Target, the type II secretion system pilot lipoprotein GspS-beta from Vibrio: MVGLLCSALSILTLSGCASNDEQARQLEILASNRAGILSAGLPLEYGPLQVMSATAKRHVIEIMMIYNDSAPGAKPISDVVSASVSYYCNNPEIKSQLDKGLLYRIKLRNSRGQLMVDEYISAPSCATK

Starting design, a 65-residue minibinder: NKIKFTDKQKEDIAGELFGGLIMVMKQSVIDEYRAAGYSDKETEEAAQKFTDDFLAHIFKPLDNN

This is the structural model for those sequences.
């Protein structure tokens, strides 16, 4: 009886290793589907911020933005980025995606096209605050 | 042109794309109302109006297709 249980546990352990590749494939499909939904209505604009594209590369959702930090009432880029991390970490649906291993890459350019921010948001990002 | 979003989908998309900006701007509305001496209820109503106006604004071009 005990020997049979040990054999079953060994088989389950090997199956655990194989499911990591399937998990990675699932994450790529999730990222692709989510990026497709996000990109369908782009570009979008509010105040100083324009969101231009959302694309998936493997398990990474890349969002490209333009921020006019010279606009009246524009908040500092660093405050907006810090608030974005906080928003993602405190939104249950987004946090669930991060916990699965999805990554968001936030690329923010100024109105002259200069890249000001290239930030990855991940589950560990929520631990460091 | 392509897809009409439900209200829930609009909220989720708006949060993913603009959530950081809106949190900072909403807090500025709250701080302004508190500094001006408005009640907690008036301040909450102003913050909610800001959020509602934001959602209406960013999706208005898509709704007119």
């Amino acid at each position: 009886m005990v020997g049979l249980l040990c054999s079953a546990l060994s088989i389950l352990t090997l199956s655990g290793c194989a499911s990591n590749d399937e998990q990675a494939r699932q994450l790529e499909i999730l990222a692709s589907n989510r990026a497709g939904i996000l990109s369908a209505g782009l570009p979008l604009e509010y105040g100083p911020l324009q969101v231009m594209s959302a694309t998936a590369k493997r398990h990474v959702i890349e969002i490209m933005m333009i921020y006019n930090d010279s606009a009246p009432g524009a908040k500092p880029i660093s405050d907006v980025v810090s608030a974005s991390v906080s928003y993602y970490c405190n939104n249950p649906e987004i946090k669930s995606q991060l916990d699965k291993g999805l990554l968001y890459r936030i690329k923010l350019r100024n109105s002259r096209g200069q890249l000001m921010v290239d930030e990855y948001i991940s589950a560990p990002s929520c631990a460091t605050k | 042109n392509k897809i009409k979003f439900t209200d829930k989908q609009k909220e989720d998309i708006a949060g993913e794309l603009f959530g950081g900006l809106i949190m900072v701007m909403k807090q500025s509305v709250i701080d302004e109302y508190r500094a001006a001496g408005y009640s907690d209820k008036e301040t909450e109503e102003a913050a909610q109006k800001f959020t509602d106006d934001f959602l209406a604004h960013i999706f208005k071009p898509l709704d007119n297709n």

The site combined a hydrophobic surface, including target Leu38, Leu44, Tyr46, Leu49, Val51 and Ile63, with charged residues such as Arg34, Lys75, Asp79 and Glu93. The binder's first helix made most of the contacts, while its second lay mainly against target Tyr46. All structures, and all gains or losses in binding, were computed rather than measured.

## Variant 1

Per the model, binding after p.His57Tyr + p.Ile58Met moved sharply downward from the starting design, which remained the running best. Both original residues had packed against target Tyr46 from the second helix. The variant could not be placed reliably, so it was unclear whether the larger ring or the longer, more flexible methionine was responsible.

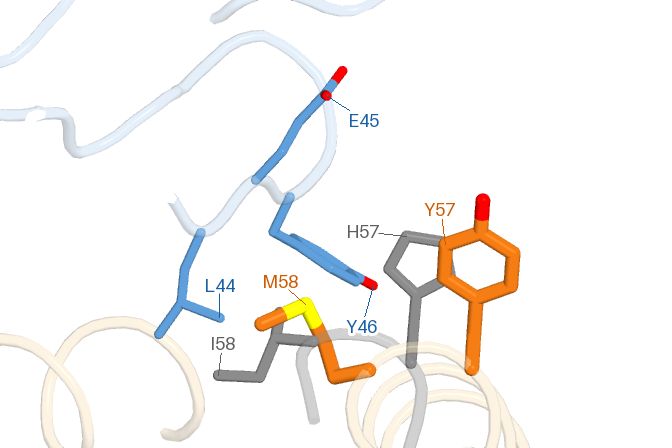
p.His57Tyr + p.Ile58Met overlaid on the earlier pose near target Leu44, Glu45 and Tyr46, with old side chains gray, new ones orange and target residues blue. Dashes in these pictures mark polar contacts in a single prediction; the text follows the consensus of the predictions, so the two can differ.

## Variant 2

The p.Gly15Thr + p.Glu16Lys + p.Phe18Leu change severely hurt predicted binding and was dropped. Binder Gly15 had grazed target Tyr87 and Tyr88, Glu16 had formed a salt bridge with target Arg34, and Phe18 had rested on target Leu44, Glu45, Tyr46, Leu49 and Val51. No dependable pose emerged, but reversing the charge beside Arg34 and removing the aromatic ring were both plausible costs.

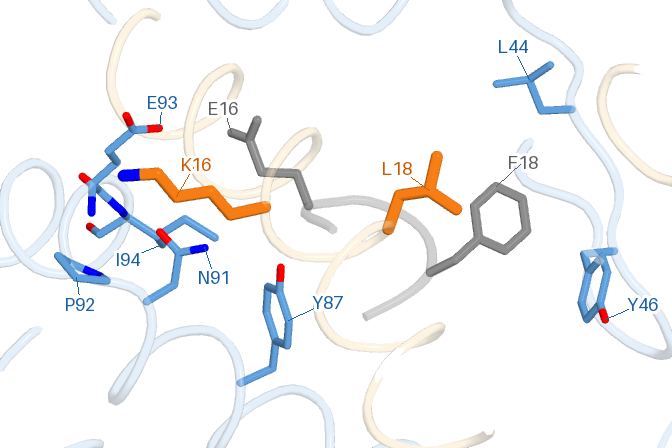
p.Glu16Lys + p.Phe18Leu overlaid on the earlier pose, with target Leu44, Tyr46, Tyr87 and Ile94.

## Variant 3

Following p.Phe5Leu + p.Phe54Leu, the binder was predicted to bind far more weakly, and neither mutation was kept. Binder Phe5, in a loop, had only brushed target Ile37, Ala40 and Gly41, while Phe54 had packed against target Tyr46. The new pose was uncertain. Leucine offers less surface than phenylalanine, which may have loosened the interface or the binder's own packing.

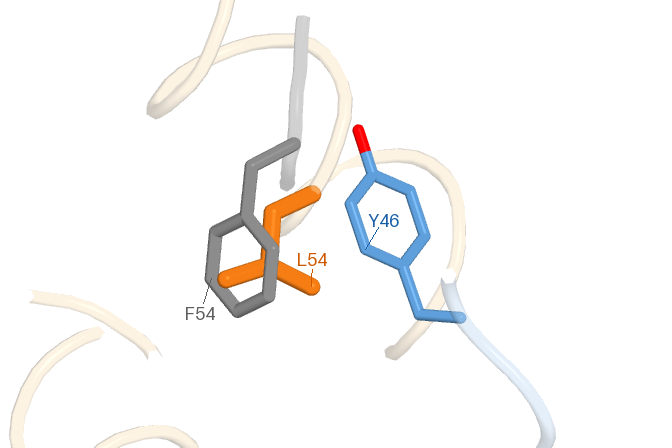
p.Phe54Leu beside target Tyr46.

## Variant 4

The p.Met25Asn + p.Ala56Glu + p.Phe59His mutations boosted predicted affinity, and this variant became the running best. Binder Met25 had leaned on target Tyr46, whereas Asn25 just reached target Lys75. Position 56 had no lasting target contact before or after, and His59 gave up a faint one with target Leu44.

Elsewhere, binder Pro61 and Leu62 settled onto target Leu44, while Leu21 lost target Pro48 and Val80, and Ile22 lost target Tyr46. The three more polar side chains may have let the helices resettle, but no single one could be credited.

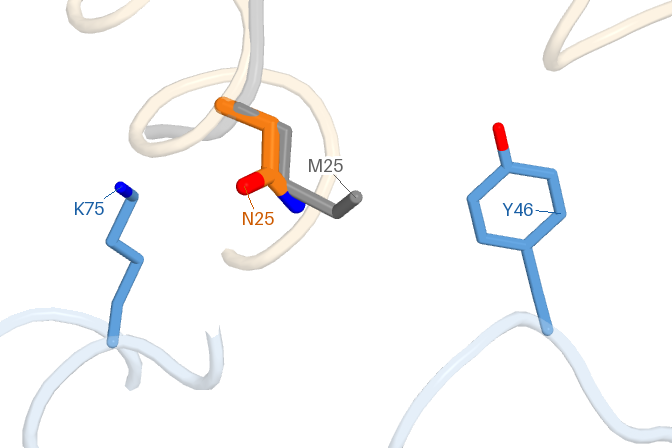
p.Met25Asn with target Tyr46 and Lys75.

## Variant 5

Predicted binding after p.Gly15Leu + p.Val24Glu was weaker, so variant 4 stood. Binder Leu15 packed on target Tyr87, which glycine had hardly reached. Binder Val24 had lain against target Lys75, Asp79 and Val80; Glu24 instead met Asp79 and Ala83, bringing negative charges together. That repulsion was a likely cost, and the salt bridge from binder Lys8 to target Glu93 also disappeared.

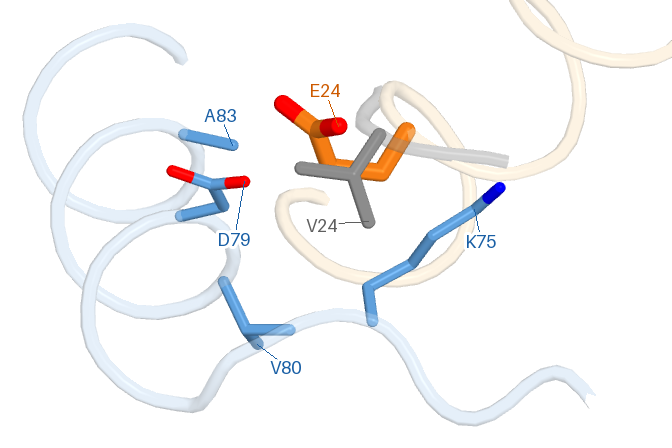
p.Val24Glu among target Lys75, Asp79, Val80 and Ala83.

## Variant 6

With p.Met23Leu + p.Phe54Tyr + p.Ile58Val, the binder was expected to hold the target more loosely than the running best, which was retained. Binder Leu23 kept methionine's contact with target Tyr87 and added Ala83, and Tyr54 still packed on target Tyr46. The shorter Val58, however, lost isoleucine's contact with Tyr46 and only skimmed target Leu44. Thinner packing there, or the new hydroxyl at position 54, might have explained the decline.

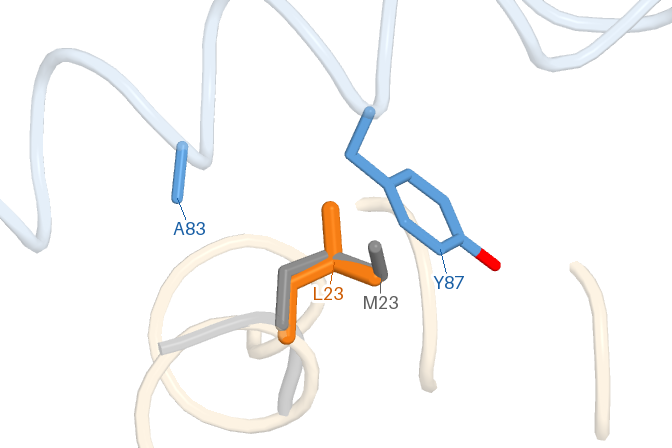
p.Met23Leu beside target Ala83 and Tyr87.

## Variant 7

Per the model, binding after p.Glu16Arg + p.Val24Ala moved steeply downward, with no trustworthy pose, and the pair was discarded. Besides pairing with target Arg34, binder Glu16 had hydrogen-bonded to target Tyr104 and made a backbone hydrogen bond with Tyr88. As in variant 2, a positive side chain replaced a carboxylate well suited to these neighbours. Alanine also shortened the side chain facing target Lys75, Asp79 and Val80, so charge reversal was not the only suspect.

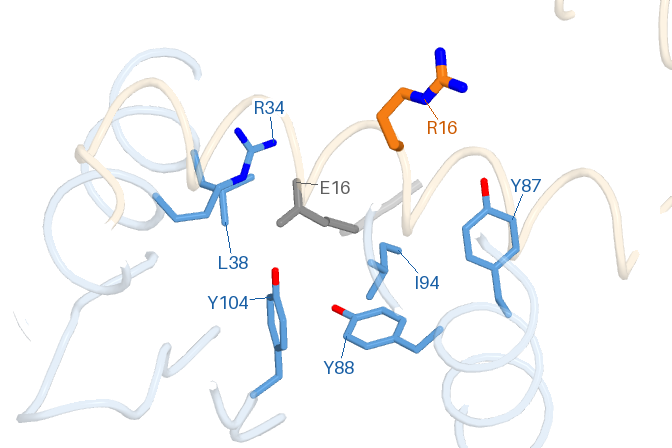
p.Glu16Arg overlaid on the earlier pose, with target Arg34, Leu38, Tyr88 and Tyr104.

## Variant 8

The p.Asp12Leu + p.Leu17Val + p.Phe18Met change badly hurt modelled binding and was not carried forward. Binder Asp12 had sat near the like charge of target Glu93, and Leu17 had nestled against target Leu38, Val51 and Ile63. The new contacts could not be established. Shortening Leu17 while removing the neighbouring Phe18 ring probably left the hydrophobic surface poorly covered, outweighing any relief of repulsion.

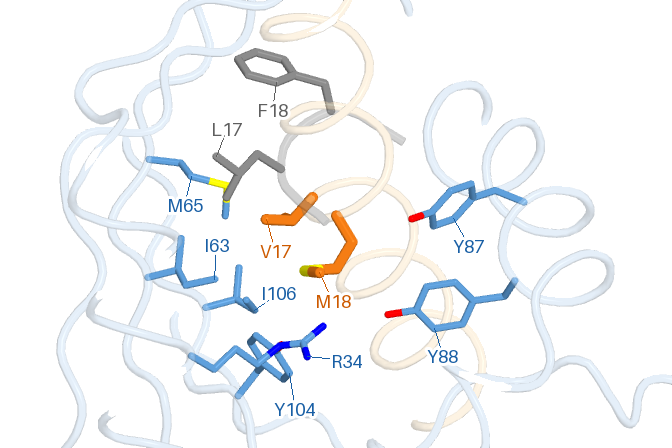
p.Leu17Val + p.Phe18Met with target Ile63, Met65, Tyr88 and Tyr104.

## Variant 9

Following p.Asp12Asn + p.Leu17Gln, the binder was computed to bind much more weakly, leaving variant 4 in place. Asparagine removed the charge near target Glu93 with little change in size. Glutamine put a polar amide where leucine had met target Leu38, Val51 and Ile63. Since burying an unpaired amide is costly, this seemed the likelier problem, although no reliable pose supported the inference.

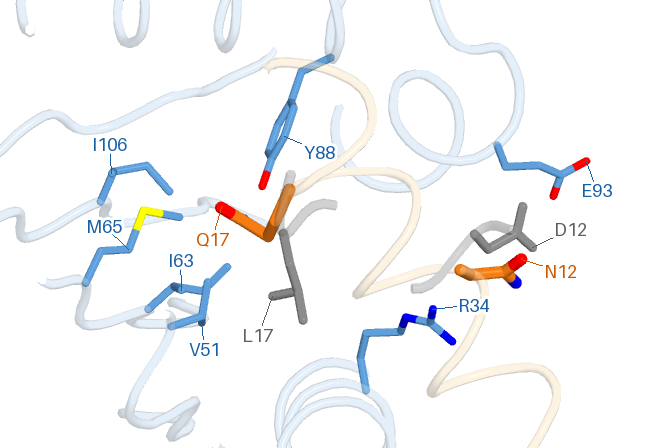
p.Asp12Asn + p.Leu17Gln overlaid on the earlier pose, with target Val51, Ile63 and Glu93.

## Variant 10

The p.Ile3Gln + p.Asp12Gly + p.Leu17Met mutations heavily compromised predicted affinity and were set aside. Binder Ile3 had packed on target Ala40, and the variant's placement was again uncertain. Methionine kept position 17 hydrophobic, hinting that leucine's shape mattered too. However, glycine can destabilize a helix, and every Leu17 substitution had come with an Asp12 substitution, so their effects could not be separated.

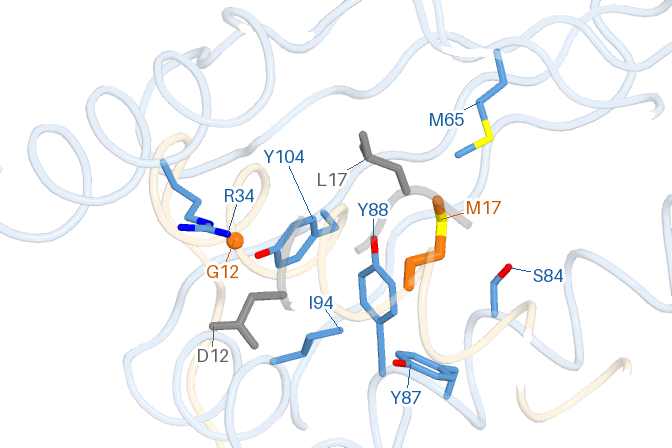
p.Asp12Gly + p.Leu17Met overlaid on the earlier pose, with target Arg34, Met65, Tyr88 and Tyr104.

## Variant 11

Predicted binding after p.Ile22Phe + p.Pro61Ala was stronger, and both mutations joined the running best. Neither Ile22 nor Phe22 touched the target consistently, and Ala61 made less contact with target Leu44 than proline had. Binder Leu21 regained target Val80, while Ser28 lost its hydrogen bond to target Lys75.

These contacts did not explain the gain. Alanine may have steadied the second helix by restoring a backbone hydrogen-bond donor, or phenylalanine may have improved packing within the binder.

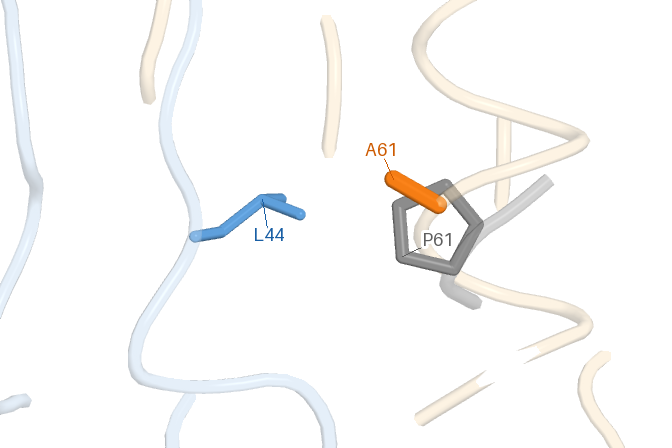
p.Pro61Ala beside target Leu44.

## Variant 12

With p.Phe18Tyr + p.Gly19Trp, the binder was expected to hold the target about as tightly as variant 11, which remained the running best. Binder Tyr18 preserved phenylalanine's packing and added hydrogen bonding to the target backbone at Leu44, Glu45, Tyr46 and Leu49. Binder Trp19 packed on target Tyr87, which glycine had only grazed. Keeping the ring at position 18 apparently preserved the fit, while the new hydrogen bonding may merely have repaid the cost of burying a hydroxyl.

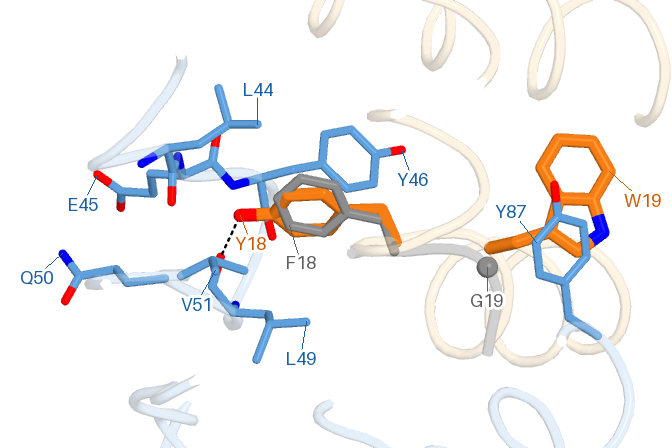
p.Phe18Tyr + p.Gly19Trp with target Leu44, Glu45, Tyr46, Leu49 and Tyr87.

## Variant 13

Per the model, binding after p.Glu45Lys + p.His57Tyr moved neither up nor down appreciably, and the pair was not adopted. The binder's position 45 had no persistent target contact with either charge. Binder Tyr57, like histidine, packed on target Tyr46 and hydrogen-bonded to the backbone of the target's Glu45. This tolerance cast suspicion on p.Ile58Met in variant 1, though the surrounding sequence had since changed.

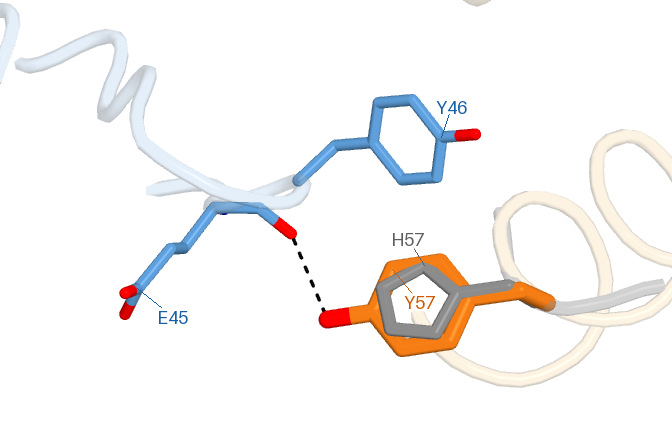
p.His57Tyr beside target Glu45 and Tyr46.

## Variant 14

The p.Ile3Met + p.Gly15Leu + p.Met23Ile change was roughly neutral for predicted binding, so variant 11 stood. Binder Met3 kept the contact with target Ala40, Leu15 gained packing on target Tyr87, and Ile23 added target Ala83 while retaining Tyr87. Binder Phe5 lost target Ala40 and Gly41, perhaps offsetting these additions. That Leu15 was accommodated here pointed toward Glu24 as the liability in variant 5.

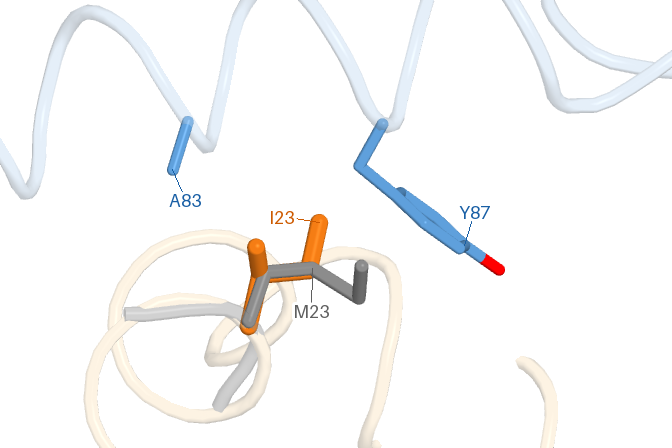
p.Met23Ile beside target Ala83 and Tyr87.

## Variant 15

Following p.Lys8Glu + p.Leu21Phe + p.Val24Ala, the binder was predicted to bind more weakly, and the set was dropped. Binder Glu8 turned a salt bridge with target Glu93 into a like-charge encounter. Phe21 kept leucine's contacts with target Tyr46, Pro48, Leu49 and Val80 and added Tyr67, while Ala24 retreated from target Lys75. The repulsion and lost packing probably outweighed anything the larger ring offered.

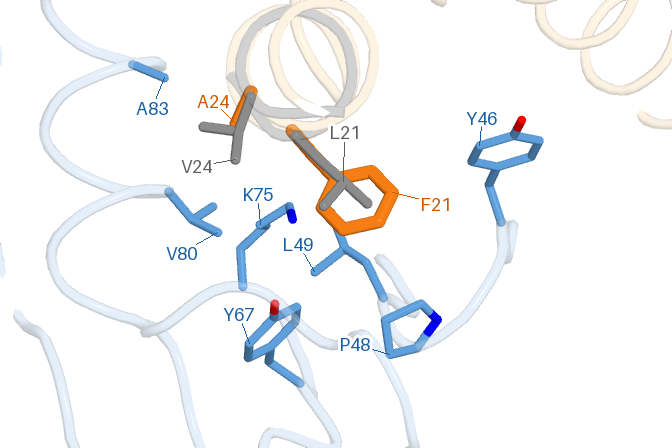
p.Leu21Phe + p.Val24Ala with target Tyr46, Pro48, Leu49, Tyr67, Lys75 and Val80.

## Variant 16

The p.Phe18Gln + p.Gly20Pro mutations greatly compromised computed affinity and were discarded. Binder Gly20 had lightly touched target Val80, Ala83, Ser84 and Tyr87. Proline could have crowded these residues or kinked the first helix, while glutamine replaced the ring on the Leu44–Val51 surface with a polar chain. Without a dependable pose, either explanation remained possible.

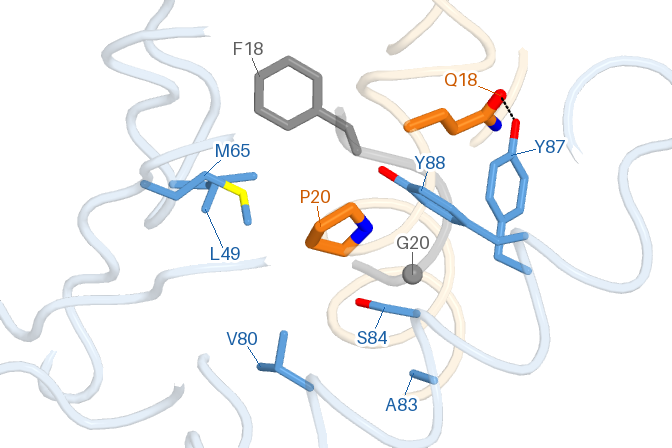
p.Phe18Gln + p.Gly20Pro with target Leu49, Val80, Ala83, Ser84 and Tyr87.

## Variant 17

Predicted binding after p.Asp12Phe + p.Gly15Tyr + p.Phe54Ile was weaker, leaving the running best unchanged. Binder Phe12 exchanged the repulsion with target Glu93 for packing on Arg34, Ile37 and Leu38. Binder Tyr15 packed on target Tyr87, and Ile54 still reached target Tyr46. The added contacts may not have compensated for the smaller side chain at position 54 and the loss of binder Lys8's salt bridge to target Glu93.

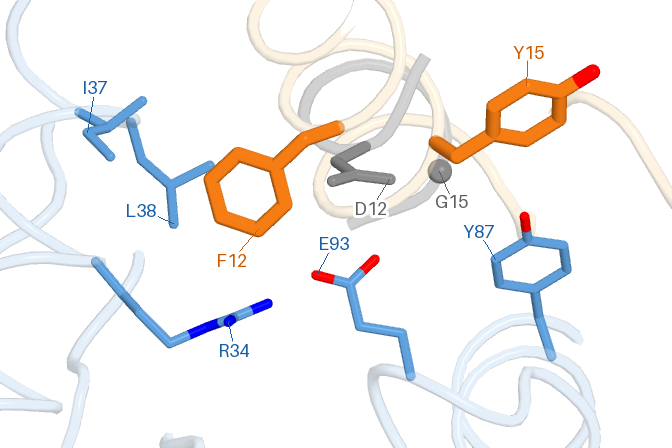
p.Asp12Phe + p.Gly15Tyr with target Arg34, Ile37, Leu38, Tyr87 and Glu93.

## Variant 18

With p.Gly15Ile + p.Phe18Asn + p.Asn25Trp, the binder was expected to hold the target far more loosely, and the mutations were not kept. Binder Ile15 gained packing on target Tyr87 and Ile94, and Trp25 on target Tyr46, Pro48 and Leu49. Asn18, however, lost phenylalanine's broad packing and only brushed target Val51 and Met65. The Lys8 salt bridge to target Glu93 also broke. New contacts on either side apparently could not replace the missing ring.

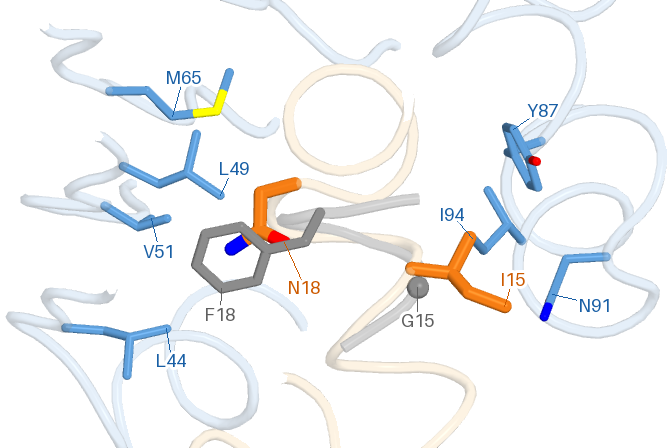
p.Gly15Ile + p.Phe18Asn with target Leu44, Leu49, Val51, Met65, Tyr87 and Ile94.

## The final design

The best design overall was variant 11, carrying p.Ile22Phe + p.Met25Asn + p.Ala56Glu + p.Phe59His + p.Pro61Ala. It had a confidently modelled interface and was predicted to bind far better than the starting design.

Final sequence: NKIKFTDKQKEDIAGELFGGLFMVNKQSVIDEYRAAGYSDKETEEAAQKFTDDFLEHIHKALDNN

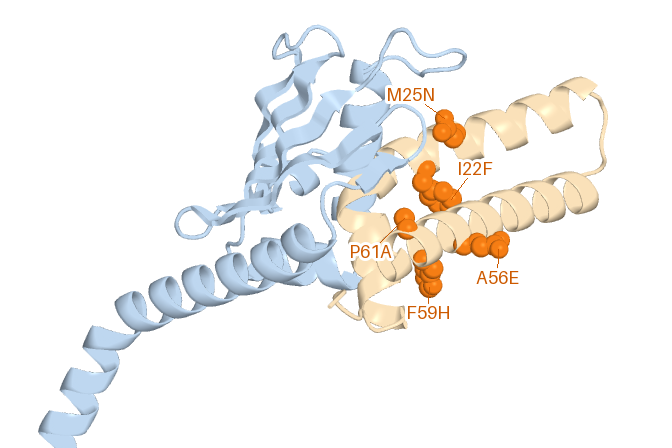
The final complex, with the target pale blue, the binder pale orange and side chains that differ from the start as orange spheres.

The predictions favored preserving the centre of the first helix, although mutations always came in groups and individual roles were inferred. That meant an acidic Glu16 against target Arg34 and Tyr104, Leu17 against target Leu38, Val51 and Ile63, and phenylalanine or tyrosine at position 18 on the Leu44–Val51 surface. Around this centre, they favored a positive Lys8 opposite target Glu93, hydrophobic residues at positions 21 and 23, and Val24 beside target Lys75. On the second helix, they favored Phe54 and a hydrogen-bonding ring at position 57 against target Tyr46, with Ile58 retained.

The predictions disfavored variants with like charges facing target Arg34, Asp79 or Glu93 in place of existing contacts, a replaced Leu17, a non-aromatic residue at position 18, or proline at position 20. Extra bulk against target Tyr87 brought no predicted gain. Both improvements came from changing residues at the edge of the interface or away from it, while keeping the central side chains intact.